Side-chain swaps in a nanobody against a RelE/ParE family toxin

A phenylalanine stood at the end of a target helix, just before the chain turned through a glycine and entered a second helix. These two helices, with a nearby loop and its flanking strands, formed the site for a 118-residue nanobody (VHH). The target was a RelE/ParE family toxin of a type II toxin-antitoxin system from the Bacteroidota/Chlorobiota group.

Target sequence: MDKRERKEVNVSAAFNEDIAEVYAYGEELFGRVAAKSFVSDIYSRIWNLDIEWRLHPECRHLPTKDKRYRNIILGNYLIIYRIKKVRILVLRILHEVKQRNRETEKQRNREN

Starting nanobody sequence: EVQLVESGGGLVQPGGSLTLSCAASGSDFSLLVMAWYRQAPGKKRELVAGISTTGDTEYMDSVKGRFTISRDNAKNSVYLQMNSLRAEDTAVYYCAAHLPSQGFNWYWGQGTLVTVSS

Predicted starting complex, target first:
């Protein structure tokens, strides 16, 4: 397999909404320096997907035979992307604990 | 894993000065965002000052002009110079380190007590 194969990297509208929430959360709780530093690291890793797209593990939440959904793991955050013929589509950035809490709130709200 | 050891706390009169120091080990210091937090009894822990890997700083409003955060990458250390101390600055001060590749997970020191009293 030719590791020099390059794909164009695109981000989705949903990712743009997610990253804005990540920044707002970080700025509120940890300050702008920490929030800016993490978001900068996220984008650096995303743009490297043009040649590094094979290096990350399959997203276990979206299994497929060809393992086309993968994620970059950054602490408790997952950056989910899809491998396409000539493109990498960056789909979401999710906080694992925040996603579990959201599901718990859905259950609690239904019971009220 | 990152280990942080604070020093420099103590008892000081209003208007006085202290320098807090924090030595880091266990990771490449140049990759760490460093911060000082404080917590007074019965209050939430609050960010006092932060410094990025490139030297960008931020301060809580009540300490601007009085406190200065700095880093020395050669000594793997971060400092907080505290001038014009007030009774409201009394708290346990914590050194904290953040590795951006780990999200918002922080490493914490044990804390050093600063008491500002006449």
């Amino acid at each position: 397999m030719d590791k020099r194969e390059r794909k164009e990297v695109n981000v989705s509208a949903a990712f743009n909404e997610d990253i804005a929430e990540v920044y707002a959360y970080g700025e509120e709780l940890f300050g702008r320096v920490a929030a800016k530093s993490f978001v900068s690291d996220i984008y650096s890793r995303i743009w490297n997907l043009d040649i590094e797209w094979r290096l990350h593990p399959e997203c276990r939440h979206l299994p497929t035979k060809d393992k086309r959904y993968r994620n970059i793991i950054l602490g408790n955050y997952l950056i989910i992307y899809r491998i396409k013929k000539v493109r990498i589509l960056v789909l979401r950035i999710l906080h694992e604990v925040k996603q579990r809490n959201r599901e718990t709130e859905k259950q609690r709200n239904r019971e009220n | 894993e990152v280990q942080l050891v604070e020093s420099g706390g103590g008892l000081v009169q209003p208007g006085g000065s202290l320098t807090l120091s924090c030595a880091a080990s266990g990771s490449d210091f140049s990759l760490l965002v460093m911060a000082w937090y404080r917590q007074a009894p019965g209050k939430k822990r609050e960010l006092v000052a932060g410094i990025s890997t490139t030297g960008d700083t931020e301060y809580m409003d009540s300490v601007k002009g009085r406190f200065t955060i700095s880093r020395d990458n050669a000594k793997n250390s971060v400092y907080l110079q505290m001038n014009s101390l007030r009774a409201e600055d009394t708290a346990v001060y914590y050194c904290a380190a953040h590795l951006p590749s780990q999200g918002f997970n922080w490493y914490w020191g044990q804390g050093t007590l600063v008491t500002v009293s006449s």

Every structure and outcome described here came from a model's prediction, and none from an experiment. Residues were numbered sequentially along each chain, without an antibody numbering scheme. Each step made one swap in the working design, meaning the best binder up to that point, within one of its three binding loops (CDR1, CDR2 and CDR3).

1. Trp106Pro was predicted to render the binder far more potent at binding the target than the starting design. In CDR3, the tryptophan had rested against target Phe30 and Ala34. Proline kept only the contact with Phe30, but binder His98 now reached that ring as well. The compact proline may have let the loop settle around Phe30 while also restricting the backbone's freedom. The swap was carried forward into the working design.

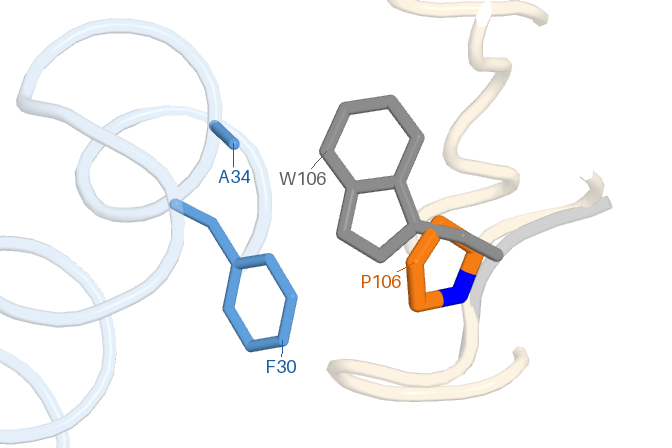
Trp106Pro is shown beside target Phe30 and Ala34, with the old side chain in gray, the new one in orange and target residues in blue. The close-ups each come from a single predicted structure, whose polar contacts are dashed; only those that persist from model to model count as bonds in the text.

2. The binder bearing Phe104Gly was expected to stick to the target far worse than the working design. This CDR3 phenylalanine had nestled among target Val22, Tyr25, Gly26, Phe30, Ala35, Phe38 and Tyr77, a largely hydrophobic pocket rich in aromatic rings. Glycine, having no side chain, only grazed Phe30. Emptying the pocket probably sacrificed much buried nonpolar surface, and Phe104 was retained.

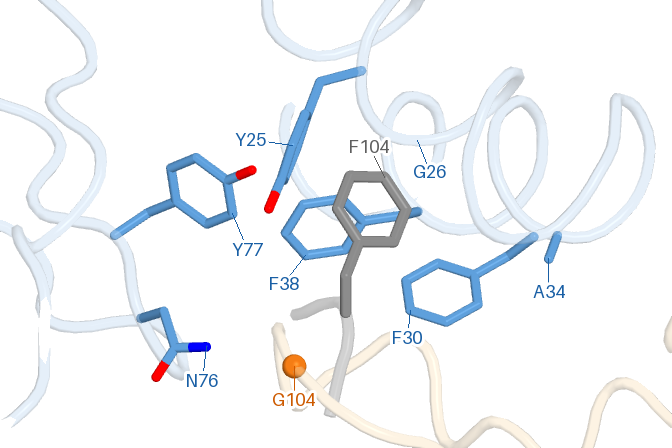
Phe104Gly is shown among target residues including Tyr25, Phe30, Phe38 and Tyr77.

3. With Gly103Lys made, recognition of the target was predicted to deteriorate sharply. The CDR3 glycine had lightly brushed target Phe38, Leu74 and Tyr77. Lysine lay against Phe38, Ile42 and Tyr77 and formed a salt bridge with target Asp41, so the contacts alone did not explain the loss. Perhaps the loop needed glycine's flexibility, or stripping water from the lysine cost more than the salt bridge repaid. Glycine stayed.

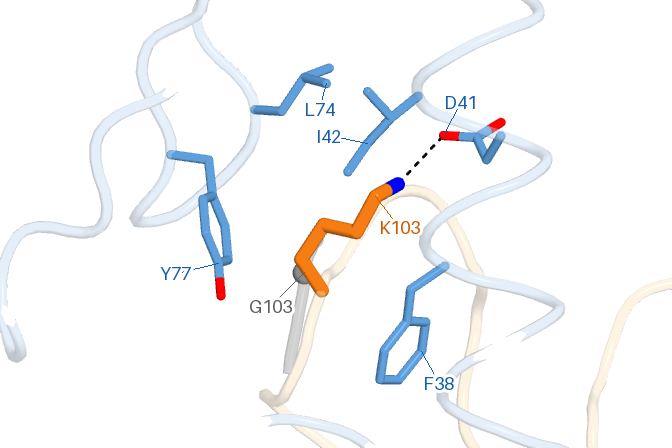
Gly103Lys appears with target Phe38, Asp41, Ile42, Leu74 and Tyr77.

4. Gln102Ser, applied to this binder, yielded a variant about equivalent to the working design in computed binding. The CDR3 glutamine had skimmed target Leu74 and Gly75, and serine did the same while also brushing Asn76. Neither polar side chain engaged the target firmly, which probably explained why shortening it mattered little. The swap was not carried forward.

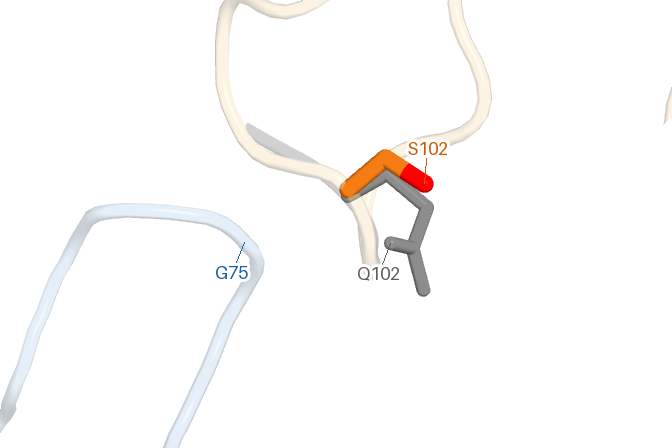
Gln102Ser is drawn next to target Gly75.

5. Pro106Tyr came out far behind the working design in predicted binding. Tyrosine still met target Phe30, but binder His98 lost its contact with that ring. Both large aromatic residues tried at this CDR3 position had thus fared much worse than proline, suggesting that touching Phe30 mattered less than the room or backbone shape that proline provided. Pro106 was kept.

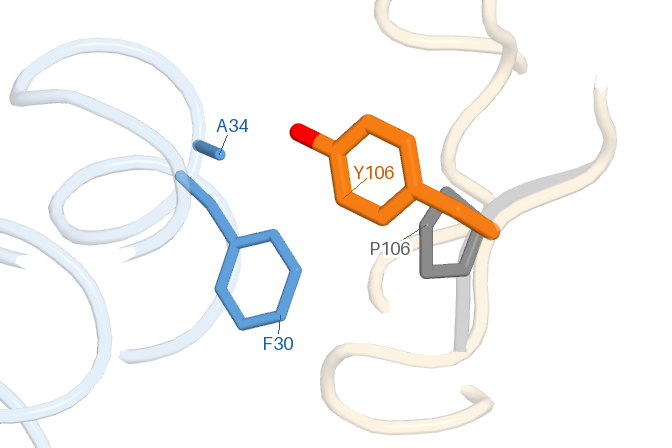
Pro106Tyr is shown with target Phe30 and Ala34.

6. Val33Phe, as modelled, rendered the binder far less potent at binding the target than the working design. The binder's Val33, in CDR1, had sat against the target's own Val33 and its neighbour Ala34. Phenylalanine kept the first contact and lost the second. Although both side chains were hydrophobic, the ring was probably too large to lie close against this part of the helix. Valine remained.

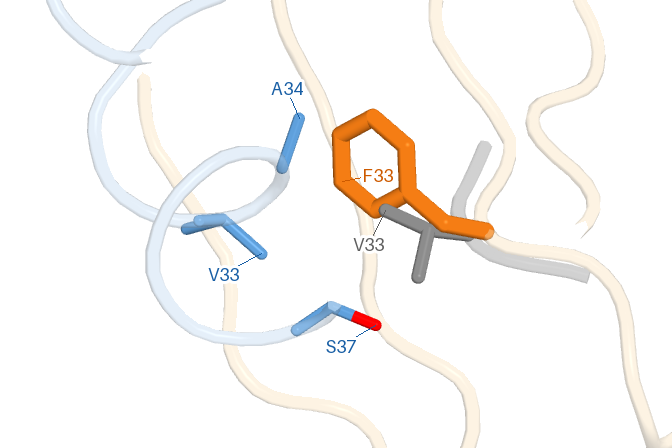
The binder's Val33Phe swap appears beside target Val33, Ala34 and Ser37.

7. The binder bearing Ser101His was predicted to stick to the target about as well as the working design. At this CDR3 position, serine and histidine alike made only glancing contact with target Asp41, Arg45, Leu74 and Gly75. There appeared to be room for the imidazole ring, but it found no firm partner, and serine was left in place.

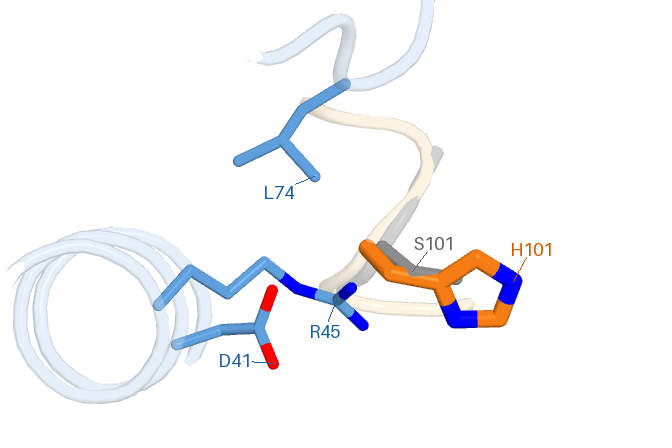
Ser101His is drawn with target Asp41, Arg45 and Leu74.

8. With His98Gln in place, recognition of the target was expected to continue essentially unaltered. The CDR3 histidine had leaned on target Phe30 and Ala34. Glutamine gave up Phe30 but stayed against Ala34 and formed a hydrogen bond to its backbone. The new bond may have offset the lost contact, or that contact may have been worth little by itself. The working design kept histidine.

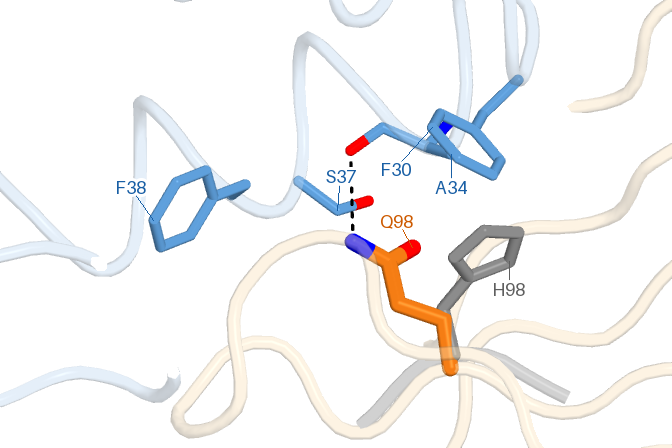
His98Gln is shown near target Phe30, Ala34, Ser37 and Phe38.

9. Glu58Trp yielded what was predicted to be a far looser binder. The CDR2 glutamate had fitted against target Gly31, Arg32 and Val33, hydrogen bonding to the backbone of the latter two. These two began a helix, where exposed backbone NH groups and the helix dipole generally favor a carboxylate. Tryptophan's side chain could not accept such bonds, a plausible reason why the variant had no reliable placement on the target. It was set aside.

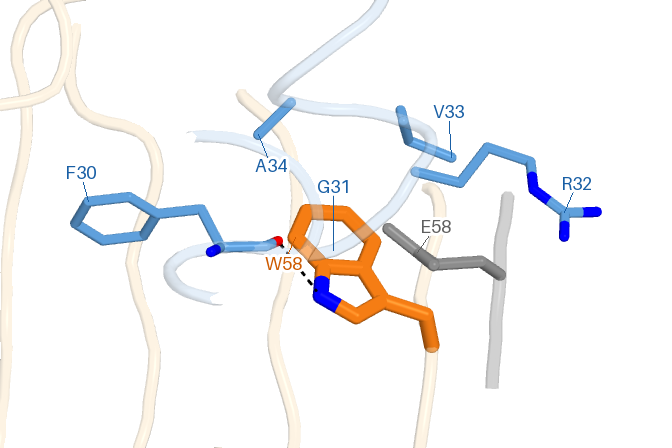
Glu58Trp appears alongside the target stretch from Phe30 to Ala34.

10. Glu58Leu fell far behind the working design in computed binding. Leucine was much closer to glutamate in size than tryptophan had been, but offered no hydrogen bond acceptor to the backbone of target Arg32 and Val33. The model could not place this variant with confidence either, suggesting that bulk alone had not been the problem. Glutamate was retained.

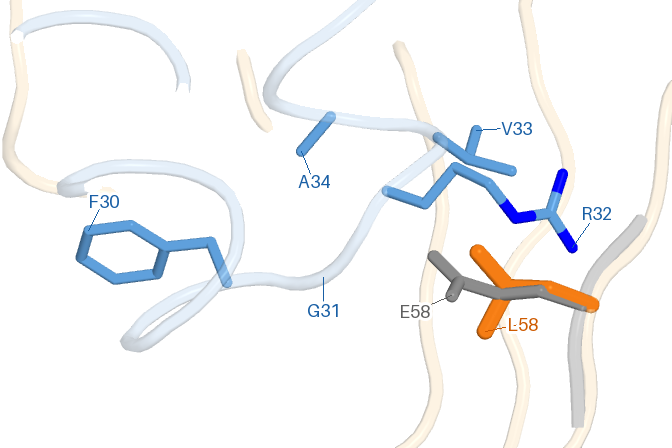
Glu58Leu is laid onto the earlier design's pose, beside target Phe30 through Ala34.

11. His98Asp was predicted to leave the binder far less potent at binding the target than the working design. Histidine had contacted target Phe30 and Ala34, whereas the aspartate variant gave no dependable arrangement from which to read contacts. Since neutral glutamine had been tolerated, the likely difficulty was a short, negatively charged side chain beside a nonpolar surface. The swap was dropped.

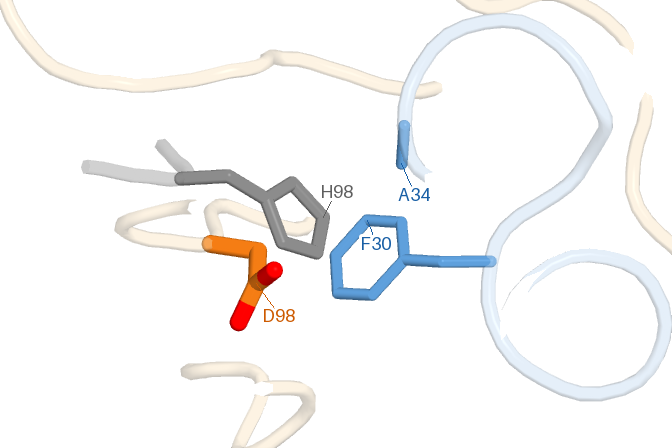
His98Asp is drawn with target Phe30 and Ala34.

12. The binder bearing Ser52Ile was expected to stick far worse than the working design. This CDR2 serine had only just reached target Val33 and Ser37, and with isoleucine the binder's position on the target became uncertain. Such faint contacts did not account for so large a loss, although a bulky, branched side chain may have lacked room there. Serine stayed.

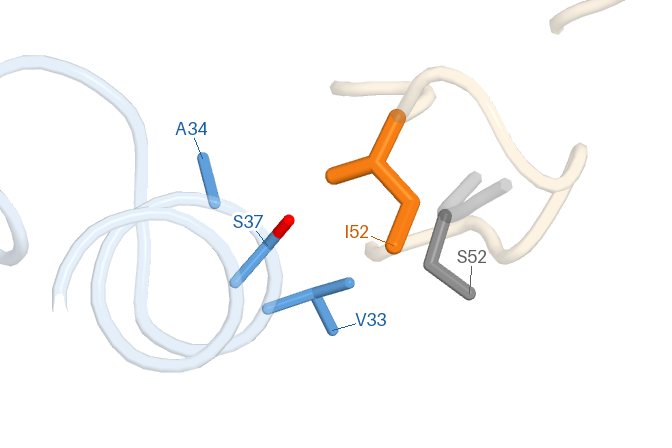
Ser52Ile is shown beside target Val33, Ala34 and Ser37.

13. When Ser101Gln was made, predicted recognition of the target continued much as before. In place of serine's light contacts with target Asp41, Arg45, Leu74 and Gly75, the glutamine residue formed a hydrogen bond between its own backbone and that of Gly75. Such a bond required no particular side chain, and it brought no evident advantage here. The working design was unchanged.

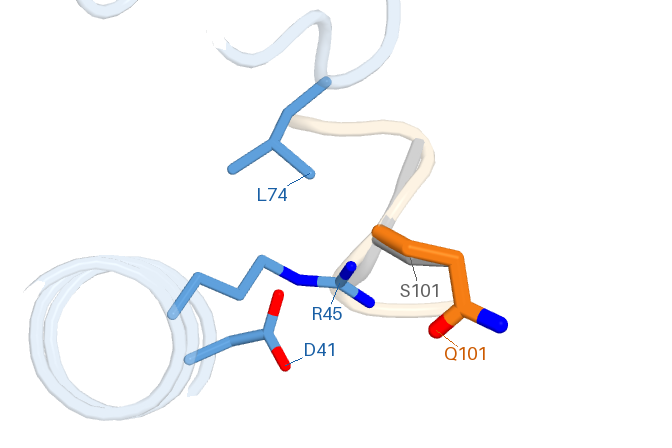
Ser101Gln appears with target Asp41, Arg45 and Leu74.

14. Glu58Arg, applied to the working design, yielded a far looser binder in the prediction. No trustworthy binding geometry emerged. Arginine replaced the acceptor facing the backbone of target Arg32 and Val33 with a positively charged donor. Repulsion from Arg32 may have contributed, but neutral replacements had also fared badly, so the missing carboxylate was the simpler explanation. The swap was discarded.

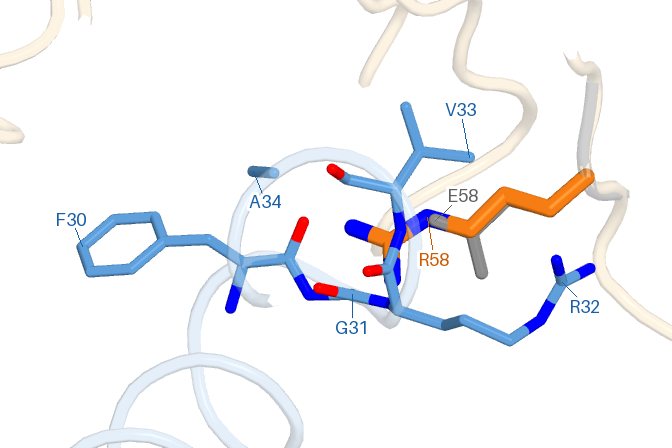
Glu58Arg is overlaid on the earlier design's pose, with target Phe30 through Ala34.

15. Leu31Arg came out roughly level with the working design in predicted binding. Neither leucine nor arginine made lasting contact with the target from this CDR1 position. Even a change from hydrophobic to charged thus had little effect, presumably because the side chain lay outside the interface. Leucine was kept.

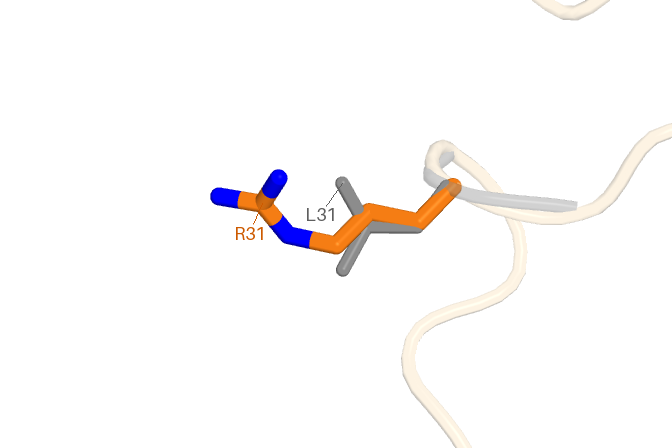
Leu31Arg is shown with no target residue near enough to be drawn.

16. Phe104Asp rendered the binder less potent than the working design in modelled binding. Aspartate still touched target Phe30 and Tyr77 and gained a contact and a hydrogen bond with target His95, but lost Val22, Tyr25, Gly26, Ala35 and Phe38. Its remaining and new interactions may explain why the loss was milder than with glycine. A small charged group nevertheless seemed a poor substitute for a ring that filled the pocket, and phenylalanine remained.

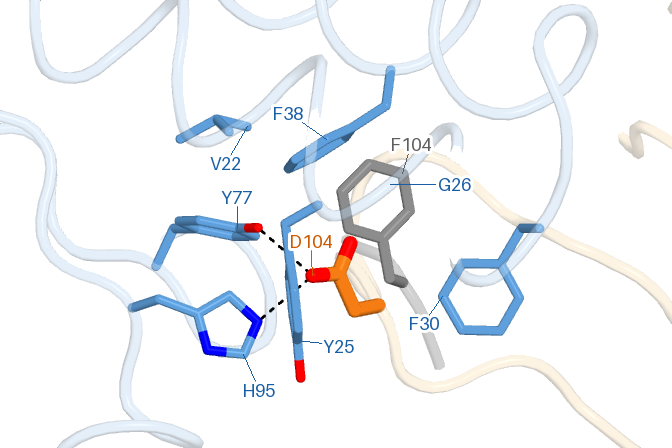
Phe104Asp is drawn among target residues including Tyr25, Phe30, Phe38, Tyr77 and His95.

17. The binder bearing Glu58Ile was predicted to stick to the target far worse than the working design. Like leucine, isoleucine had no side-chain atom able to hydrogen bond with the backbone of target Arg32 and Val33, and the complex was again poorly defined. Aromatic, aliphatic and basic replacements had all fared alike, supporting the inference that glutamate anchored CDR2 at the start of the helix. It was retained.

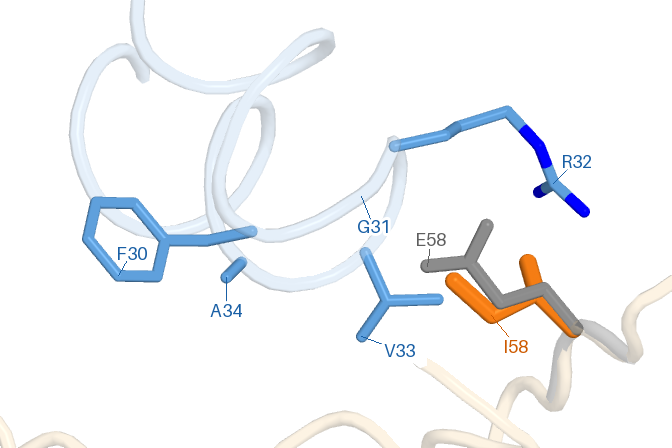
Glu58Ile is superimposed on the earlier design's pose, next to target Phe30 through Ala34.

18. With Pro100Ala made, recognition of the target was predicted to improve. The CDR3 proline had rested on target Ser37 and Asp41, whereas alanine kept only Asp41, so added contact did not explain the gain. Removing the proline ring may instead have freed the backbone to seat the rest of the loop more comfortably. The swap was carried forward, joining Pro106 in the working design.

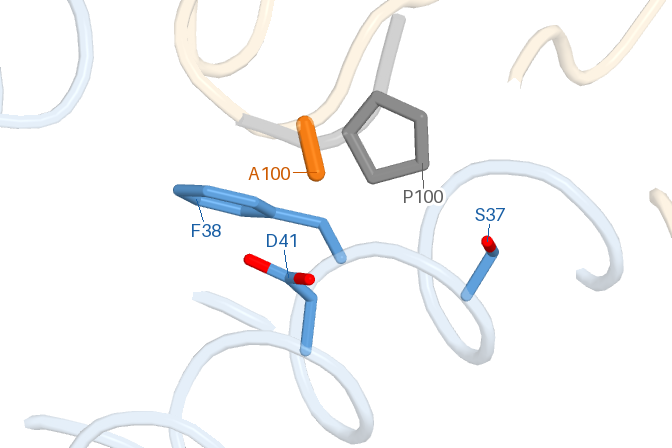
Pro100Ala is shown with target Ser37, Phe38 and Asp41.

19. His98Phe yielded a binder about equivalent to the new working design in computed binding. Phenylalanine lay against target Phe30 and Ala34, as histidine had. Elsewhere, binder Tyr37 gained a hydrogen bond to the backbone of target Phe30, while binder Thr57 lost its backbone hydrogen bond to target Arg32. These changes may have roughly cancelled, and the swap was not adopted.

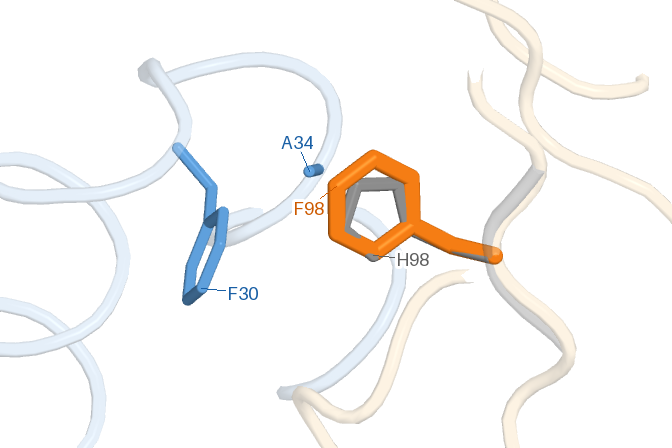
His98Phe appears beside target Phe30 and Ala34.

The best design of the series carried Trp106Pro + Pro100Ala. It was predicted to bind far better than the starting nanobody, and its interface was modelled with confidence.

Final nanobody sequence: EVQLVESGGGLVQPGGSLTLSCAASGSDFSLLVMAWYRQAPGKKRELVAGISTTGDTEYMDSVKGRFTISRDNAKNSVYLQMNSLRAEDTAVYYCAAHLASQGFNPYWGQGTLVTVSS

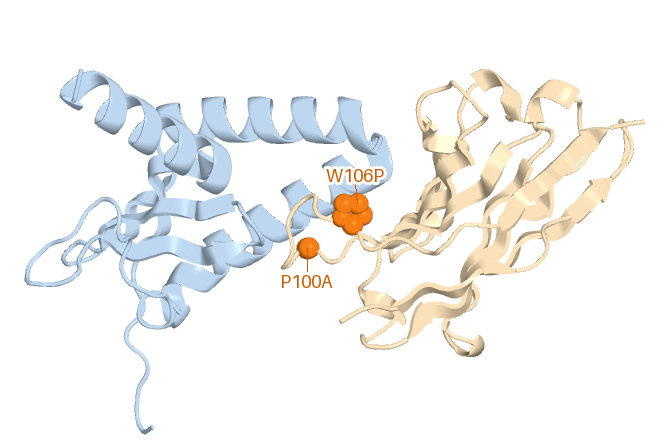
The whole final complex is shown with the target in pale blue, the binder in pale orange and the side chains that differ from the start as orange spheres.

Taken together, the predictions favored a binder with two chemically different anchors. One was Phe104, whose aromatic ring filled the target pocket lined by residues such as Tyr25, Phe30, Phe38 and Tyr77. The other was Glu58, whose carboxylate met the backbone of target Arg32 and Val33, beside a backbone hydrogen bond from binder Thr57. Around these anchors, the predictions favored compact binder residues: Pro106 against target Phe30, Ala100 against target Asp41, Val33 against target Ala34, and Ser52 and Gly103 close to the target surface. Proline's value depended on its place in the loop, since it was preferred at 106 but gave way to alanine at 100.

Other binder positions allowed more choice. Position 98 accepted histidine, glutamine or phenylalanine, and positions 31, 101 and 102 tolerated the swaps tried; in the final design, Ser101 bonded to target Gly75 through its backbone. The changes to avoid, according to the predictions, were removing the carboxylate at 58, emptying or charging the pocket at 104, placing aspartate at 98, putting a large aromatic ring at 33 or 106, and enlarging the small residues at 52 and 103.